# Side-chain replacements in a nanobody against a Photobacterium lutimaris peptidase

Target sequence, possibly a single domain: MLDLYCVYIQYFGFDIMISGIMTGFGNVAADYKENGLSLDQLLIDHVSSTFIARAKGNNMRRAGIHANDILLIDRSLTAEHGDIVLVVMAGEFYCRQYDEINRVIYDDKTRIPLTSEESILFEAVVTRSIRCHRSIPSLPSIG

Starting nanobody (VHH): DVQLQASGGGSVQAGGSLRLSCVASQNLNNFNSVGWYRQVPGSQRERVALIMFSLISYAGSVEGRFTISRDNAKNSIYLQMNNLKPEDSAVYYCRADAVNEYWGQGTQVTVSS

Computed backbone of the complex, before any changes:
């Protein structure tokens, strides 16, 4: 008779399966492995299109973005109203908020209509900002 | 850590050509932008040419004369500089940008009239 035993630890997200019989039903061990939640799984929706940047300046504080914050930017997303976007203007990257209703991009001090003469390219959507209160050992400090 | 090694500078007469090279210590796809800046003494570094994901951008003063390219297999970024002018004389720095900004040590370009 087939015996399958599972021990659940729901509050820490662990699913532990101890069964030699599961190997007899194919490779289902990946489905029952101990669940360690990683930040990549939590924060990154589309791995192949997500890049990491660092915010410069403080012109986006009203959107909750401060200088030196780590930004996750996703190049696969189409910008929607209220999104924080990475745009290219005059050959440089800028972080702005998108007002689709009024057809502008803006930061704390400026508003730029999308009908302006300046070429504005939407490059990515900022999906997360991460404020690091201690330096990251694997990344050099900003010099 | 990221290291960038620039080379290919030198002295040429006006109208001449040079090709700069920059070798990165890691895959160029790890960066949001790679490219070249230049600096004359007493001035800020100025953008010359950038590859920003799939977009290539040039400073107006070099457009049509300079061409940036990259070779991902060699982790290398190139700047072909044609029809050089004395005002192109500067130290040229390669730059790679992601979470941090990384700079090469620079290579001198001198264009004599």
């Amino acid at each position: 008779m087939l015996d399958l035993y599972c021990v659940y630890i729901q509050y820490f997200g662990f699913d532990i399966m101890i069964s030699g019989i599961m190997t007899g039903f194919g490779n289902v061990a990946a489905d029952y492995k101990e669940n360690g939640l990683s930040l990549d799984q939590l924060l990154i929706d589309h791995v192949s299109s997500t890049f990491i940047a660092r915010a410069k300046g403080n012109n986006m504080r009203r959107a909750g973005i401060h200088a030196n914050d780590i930004l996750l930017i996703d190049r696969s997303l189409t910008a929607e109203h209220g999104d924080i976007v990475l745009v290219v203007m005059a050959g440089e990257f800028y972080c702005r908020q998108y007002d689709e209703i009024n057809r502008v991009i803006y930061d704390d001090k400026t508003r730029i209509p999308l009908t302006s003469e300046e070429s504005i390219l939407f490059e990515a959507v900022v999906t997360r900002s991460i404020r690091c209160h201690r330096s990251i050992p694997s990344l050099p400090s900003i010099g | 850590d990221v290291q960038l090694q620039a080379s290919g500078g030198g002295s040429v007469q006006a109208g001449g050509s040079l090709r700069l090279s920059c070798v990165a210590s890691q895959n160029l796809n790890n960066f949001n932008s790679v490219g070249w800046y230049r600096q004359v003494p007493g001035s800020q570094r100025e953008r010359v040419a950038l590859i920003m994901f799939s977009l290539i951008s040039y400073a107006g003063s070099v457009e049509g004369r300079f061409t940036i390219s990259r070779d991902n297999a060699k982790n290398s970024i190139y700047l072909q500089m044609n029809n050089l002018k004395p005002e192109d004389s500067a130290v040229y720095y390669c730059r790679a940008d992601a979470v941090n900004e990384y700079w090469g040590q620079g290579t001198q370009v001198t264009v004599s009239s």

The site combines strands carrying target F51, I52, R54, V88, F93 and E123 with loops carrying R75, G91 and L139 through G143. The binder's CDR2 lies against target F51, V88 and F93, while CDR3 reaches target I52, R54 and P140.

Numbering is sequential along each chain, not by an antibody scheme. Every replacement is in the binder and is made on the parent, meaning the best design so far. All structures and changes in binding are computed, and none has been checked by experiment.

## L55S/N100G/E101N

In CDR2, L55 rests on target V88. In CDR3, N100 lies against target P140 and hydrogen-bonds to its backbone, while E101 grazes target K56.

The modelled interaction gets stronger, and this becomes the parent. S55 and G100 make only light contact, but N101 forms a backbone-to-backbone hydrogen bond with target S141. Binder S54 also bonds to target E123, and binder N32 meets target F93. Glycine's flexibility may help CDR3 align with the target's tail, though no replacement can be credited individually.

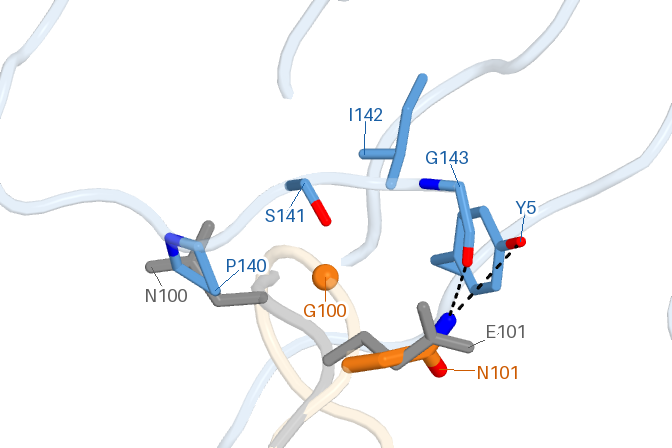
N100G/E101N near target P140, S141 and I142, with the old binder laid onto the new pose; old side chains are gray, new ones orange and target residues blue. Dashes in these pictures mark polar contacts in a single prediction; the discussion ignores those that don't recur across predictions.

## V99E

V99, in CDR3, nestles against target I52, L139 and P140, and its backbone hydrogen-bonds to target R54.

Predicted affinity decreases sharply, and the model cannot place the binder reliably. Burying a carboxylate among nonpolar side chains is probably too costly, even with an arginine nearby.

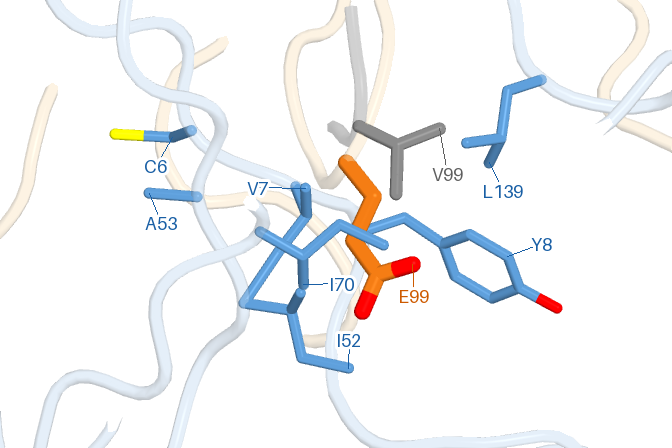
V99E laid onto the parent's pose, near target I52, I70 and L139.

## N32Y

CDR1's N32 hydrogen-bonds to the backbone of target I52 and leans on target F93.

The result is a large predicted loss, with no dependable pose. A tyrosine ring is likely too bulky here, and it cannot reproduce the short amide's bonding geometry.

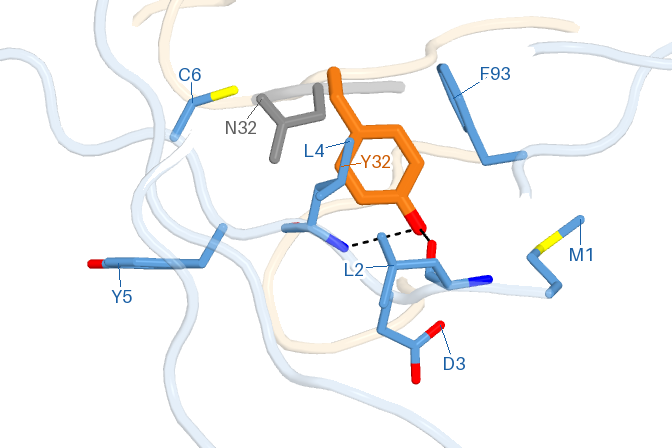
N32Y with target Y5, C6 and F93.

## M52R

Binder M52, in CDR2, covers target V88, G91 and F93.

This design scores far below the parent in the prediction, and its placement is uncertain. Arginine is flexible like methionine, but its charged tip presumably suits this greasy patch poorly.

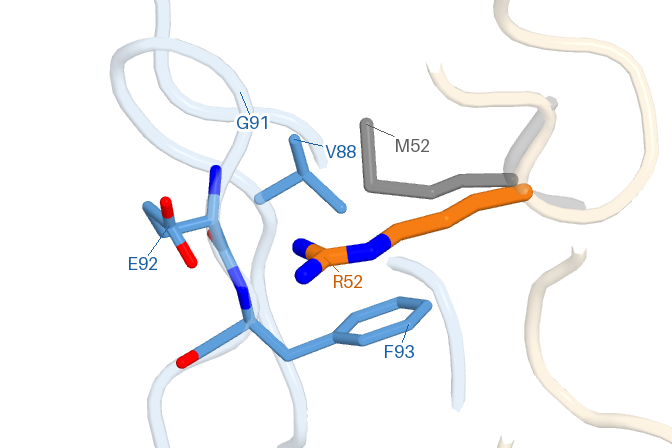
M52R laid onto the parent's pose, beside target V88, G91 and F93.

## Y102H

Y102, at the end of CDR3, sits against target P140.

The modelled interaction gets weaker, and no trustworthy pose emerges. Aromatic rings stack well on proline, and the smaller, more polar histidine may do so less effectively.

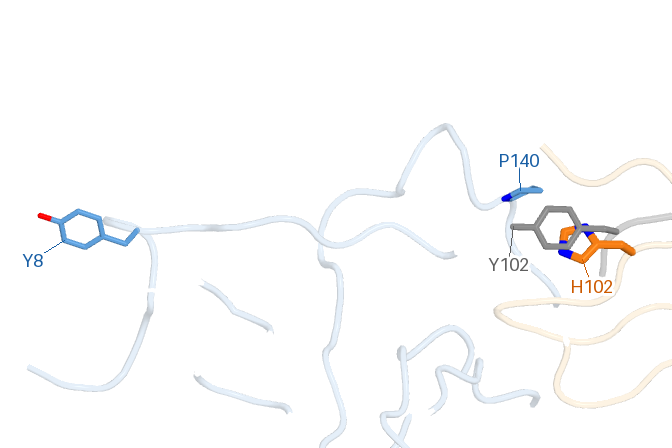
Y102H with target Y8 and P140.

## S33W/F53M/A98Y

S33 in CDR1 brushes target F93, and A98 in CDR3 brushes target I52. CDR2's F53 is surrounded by target F51, I73, R75, F93 and E123.

Predicted affinity decreases steeply, leaving the binding mode unresolved. Large rings may crowd the two small positions, and methionine lacks phenylalanine's flat face. Any of these could be responsible.

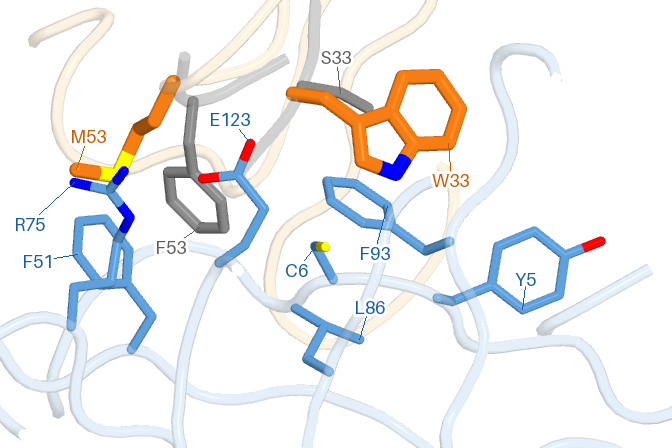
F53M and S33W laid onto the parent's pose, near target F51, R75 and F93.

## Y102G

This replacement removes the side chain that binder Y102 holds against target P140.

A large predicted loss follows, without a reliable pose. It exceeds the loss with histidine, which fits the idea that even an imperfect ring offers the proline some cover. Glycine may also loosen the loop.

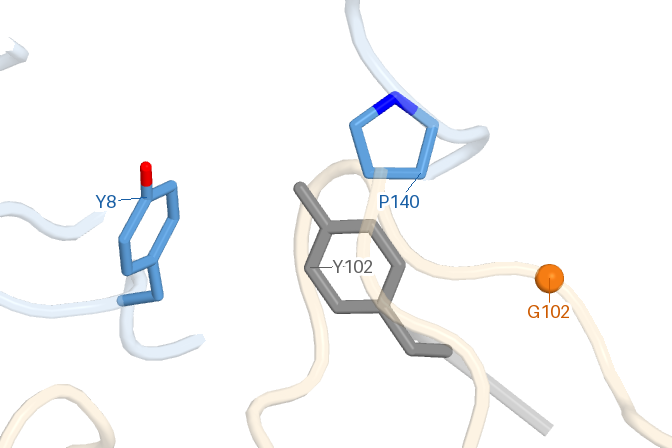
Y102G laid onto the parent's pose, near target Y8 and P140.

## F31V/S55H/Y102P

CDR1's F31 grazes target F51, S55 skims target V88, L121 and E123, and Y102 contacts target P140.

The modelled interaction gets much weaker, and the binder has no well-defined position. Losing the ring at 102 again is a plausible cause, compounded by proline's backbone restrictions, but the other replacements may contribute.

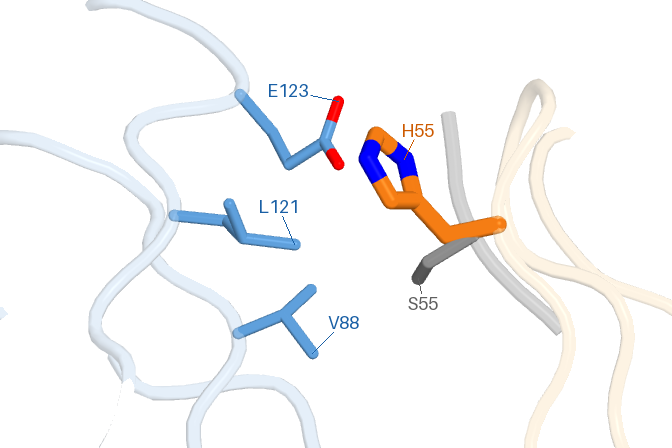
S55H laid onto the parent's pose, near target V88, L121 and E123.

## N32S/F53L/Y102F

N32 bonds to the backbone of target I52, F53 fills the space between target F51, R75 and F93, and Y102 meets target P140.

Conservative as these look, the computed design scores far below the parent and cannot be placed with confidence. Serine has less reach, leucine is not aromatic, and phenylalanine lacks the hydroxyl. Their effects cannot be separated.

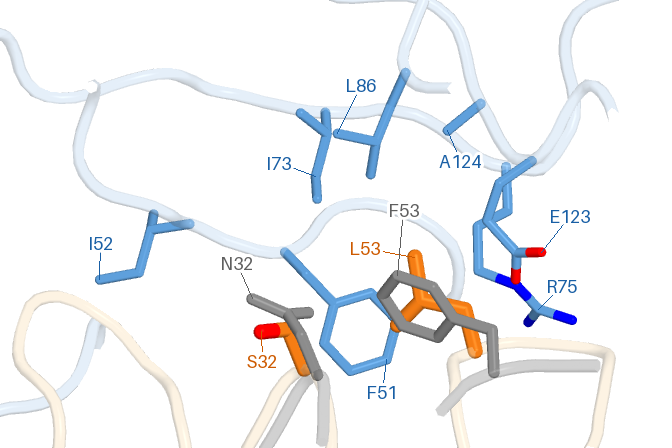
F53L and N32S with target F51, I52 and R75.

## L28I/A98S

L28, in CDR1, has no consistent contact with the target, and A98 only grazes target I52.

Predicted affinity increases, and both replacements carry forward. I28 still makes no lasting contact, while S98 lightly touches target I52, A53 and R54. These contacts hardly explain the gain, which might come from loop shape.

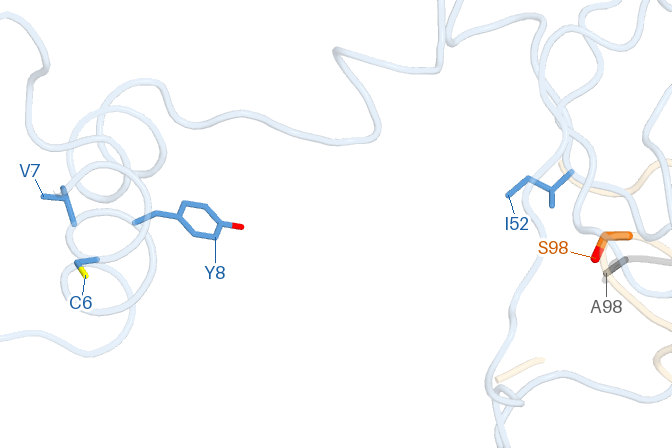
A98S near target V7, Y8 and I52.

## F53W/S98T/Y102L

F53 occupies its pocket beside target F51 and F93, S98 skims target I52 through R54, and Y102 lies on target P140.

The outcome is a predicted loss. W53 keeps the pocket contacts and adds target L86, and binder S54 gains hydrogen bonds to target R75 and E123. T98 touches what serine did. However, L102 leaves target P140, as does binder V99, while binder N101 loses target S141 and binder N32 loses target F93. The loosening of CDR3 probably outweighs the additions in CDR2.

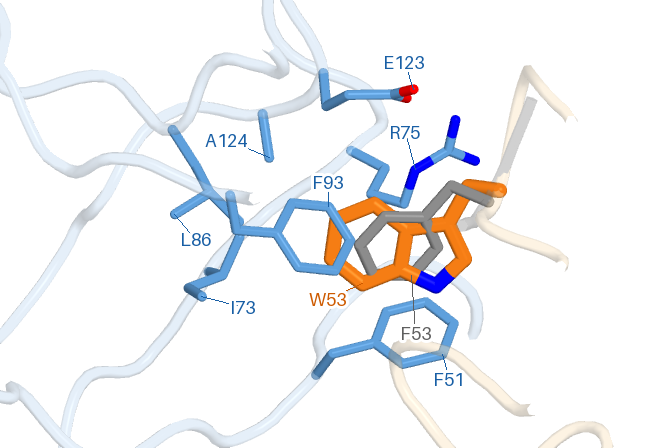
F53W among target F51, R75, L86 and F93.

## S57P

S57, in CDR2, makes glancing contact with target G91.

The modelled interaction gets much stronger, making this the new parent. P57 settles against target G91, as does the binder's framework residue R47, although binder S33 eases away from target F93. Glycine leaves its backbone exposed for a proline ring to cover, and proline may also hold CDR2 in a suitable shape.

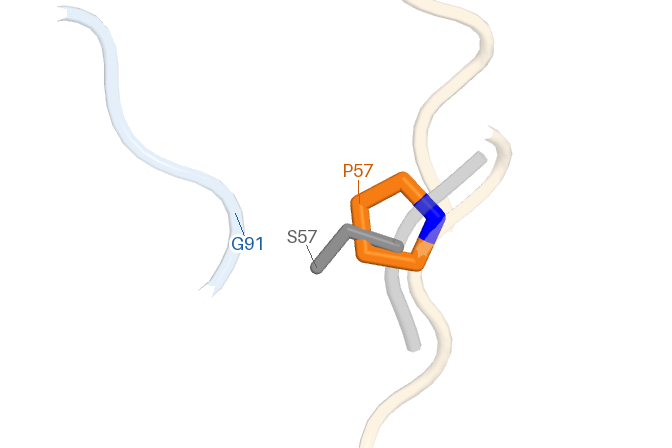
S57P beside target G91.

## P57T/N101E

P57 rests on target G91. N101 pairs backbones with target S141 and also hydrogen-bonds to the backbone of target I142.

Predicted affinity decreases greatly. T57 still contacts target G91, but E101 has no stable partner. Binder V99 gains a backbone bond to target I52 and contact with target I70, evidently without compensating. The lost bonds to the tail are a likely cause, perhaps along with proline's lost rigidity.

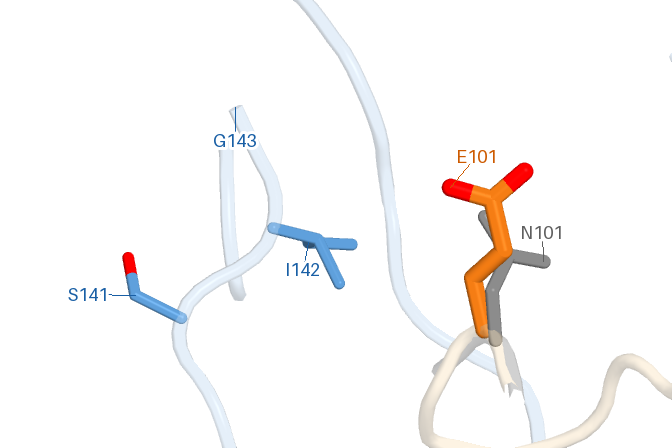
N101E near target S141, I142 and G143.

## V99I

V99 sits among target I52, L139 and P140, with its backbone bonded to target R54.

Predicted affinity is essentially unchanged, so the parent keeps valine. I99 preserves those interactions and adds packing against target R54 and I70. Unlike glutamate, another branched hydrophobe seems to fit, but the extra contact brings no clear benefit.

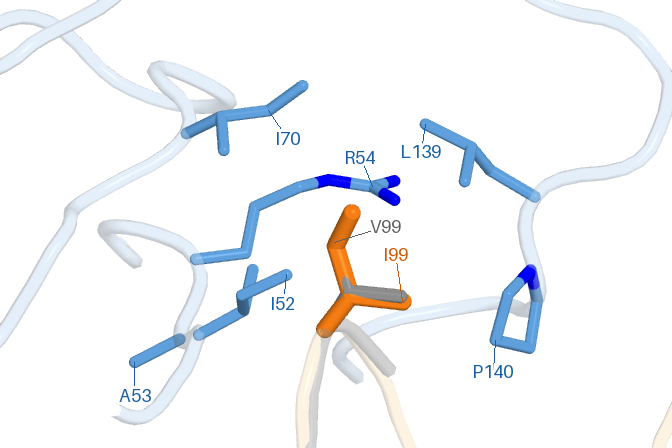
V99I among target I52, R54, I70 and L139.

## F31L/F53Q

F31 lightly touches target F51, while F53 presses against target F51, I73, R75, F93 and E123.

This brings a large predicted loss and no credible pose. A polar amide likely fills the pocket at 53 poorly, although a contribution from L31 cannot be excluded.

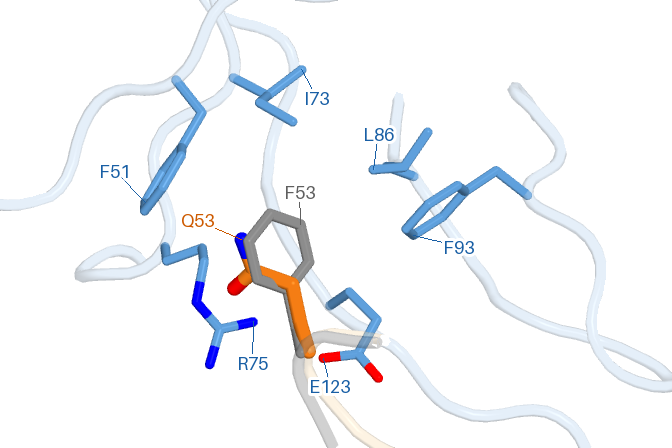
F53Q laid onto the parent's pose, near target F51, R75 and F93.

## G100F/N101E

G100 skims target P140 through I142, and N101 bonds to the backbones of target S141 and I142.

In the model, this design scores below the parent. The pose shifts, and F100 lies against target R54, L139 and I142, while E101 merely grazes target K56. Binder S33 and S55 gain contacts, but binder V99 loses target L139 and binder Y102 loses target P140. The new ring apparently cannot make up for CDR3's original hold.

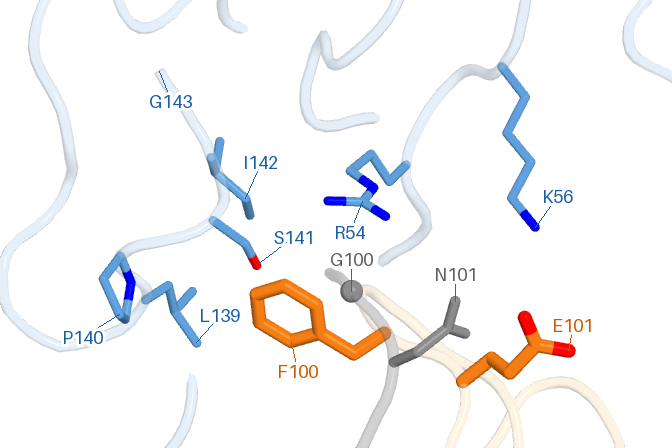
G100F/N101E near target R54, K56, L139 and I142.

## S98E/G100N

S98 sits lightly against target I52 through R54, and G100 against target P140 through I142.

The modelled interaction gets far weaker. E98 forms no salt bridge with target R54, and N100 makes only faint contacts. Binder S55 engages target V88 and E123, but the backbone bonds from binder V99 to target R54 and binder N101 to target S141 disappear, and binder R47 leaves target G91. One or both larger side chains may push CDR3 out of alignment.

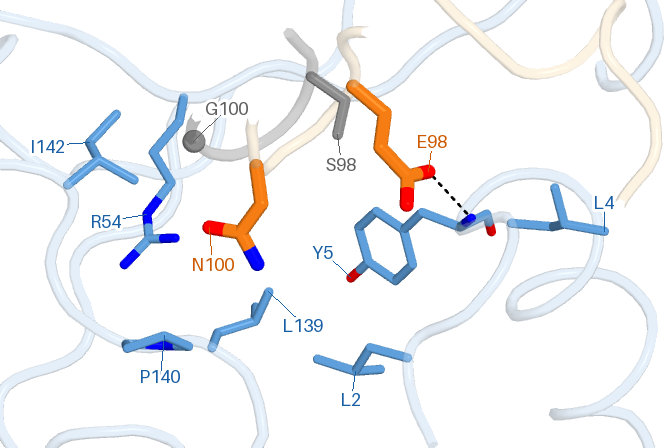
S98E/G100N near target R54, L139, P140 and I142.

## S33D/L50V

S33 brushes target F93, and CDR2's L50 brushes target G91.

The predicted loss is large. D33 presses on target F93, a poor partner for a carboxylate, and V50 loses contact. Binder N101 gives up its bonds to target S141 and I142, and binder R95 approaches the like-charged target K56. Binder V99 gains contacts with target I52 and I70, but the unfavorable changes seem to dominate.

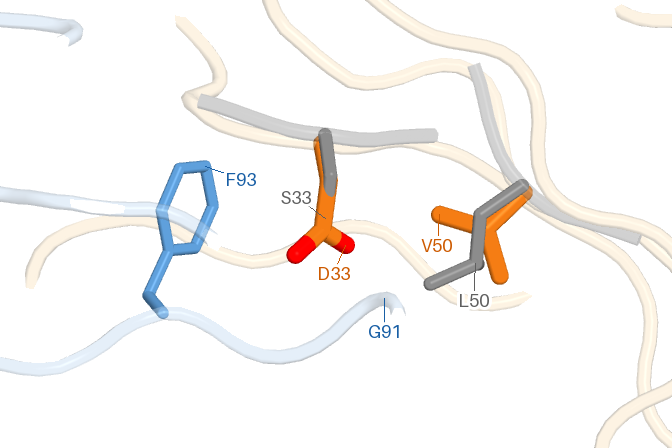
S33D/L50V near target G91 and F93.

## The resulting nanobody

The best design overall carries L28I/L55S/S57P/A98S/N100G/E101N: DVQLQASGGGSVQAGGSLRLSCVASQNINNFNSVGWYRQVPGSQRERVALIMFSSIPYAGSVEGRFTISRDNAKNSIYLQMNNLKPEDSAVYYCRADSVGNYWGQGTQVTVSS

Its predicted affinity is far above the starting nanobody's, and its interface is modelled with confidence. Only S57P is isolated as an individual gain.

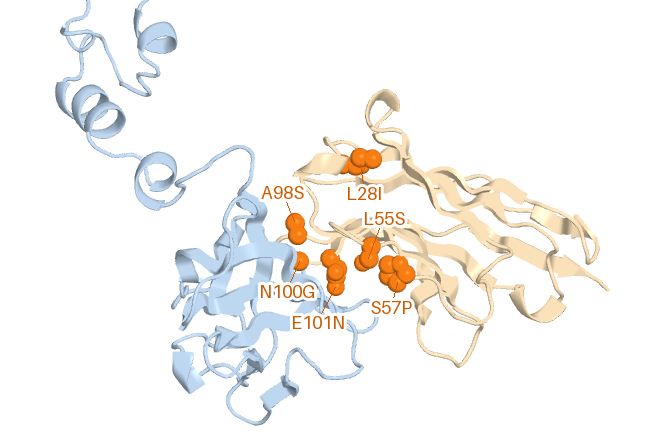
The whole final complex, with the target pale blue, the binder pale orange and side chains that differ from the start as orange spheres.

## What this target wants from a binder

On the CDR2 side, the predictions favor nonpolar binder M52 over target V88 and F93, aromatic F53 between target F51, R75 and F93, and rigid P57 against target G91. Polar partners complete this face: binder S54 bonds to target E123, N32 to the backbone of target I52, and R47 to target G91 and, through a salt bridge, target E92.

In CDR3, they favor valine or isoleucine at 99 and tyrosine at 102 against target P140. Small residues at 98 and 100, with asparagine at 101, appear to support bonding to the backbone of the target's tail, though that evidence comes from combined replacements.

The predictions argue against charge at binder 52 or 99, a bulky ring at 32, and a smaller side chain at 102. Added contacts are not expected to help when they cost CDR3 its backbone hydrogen bonds.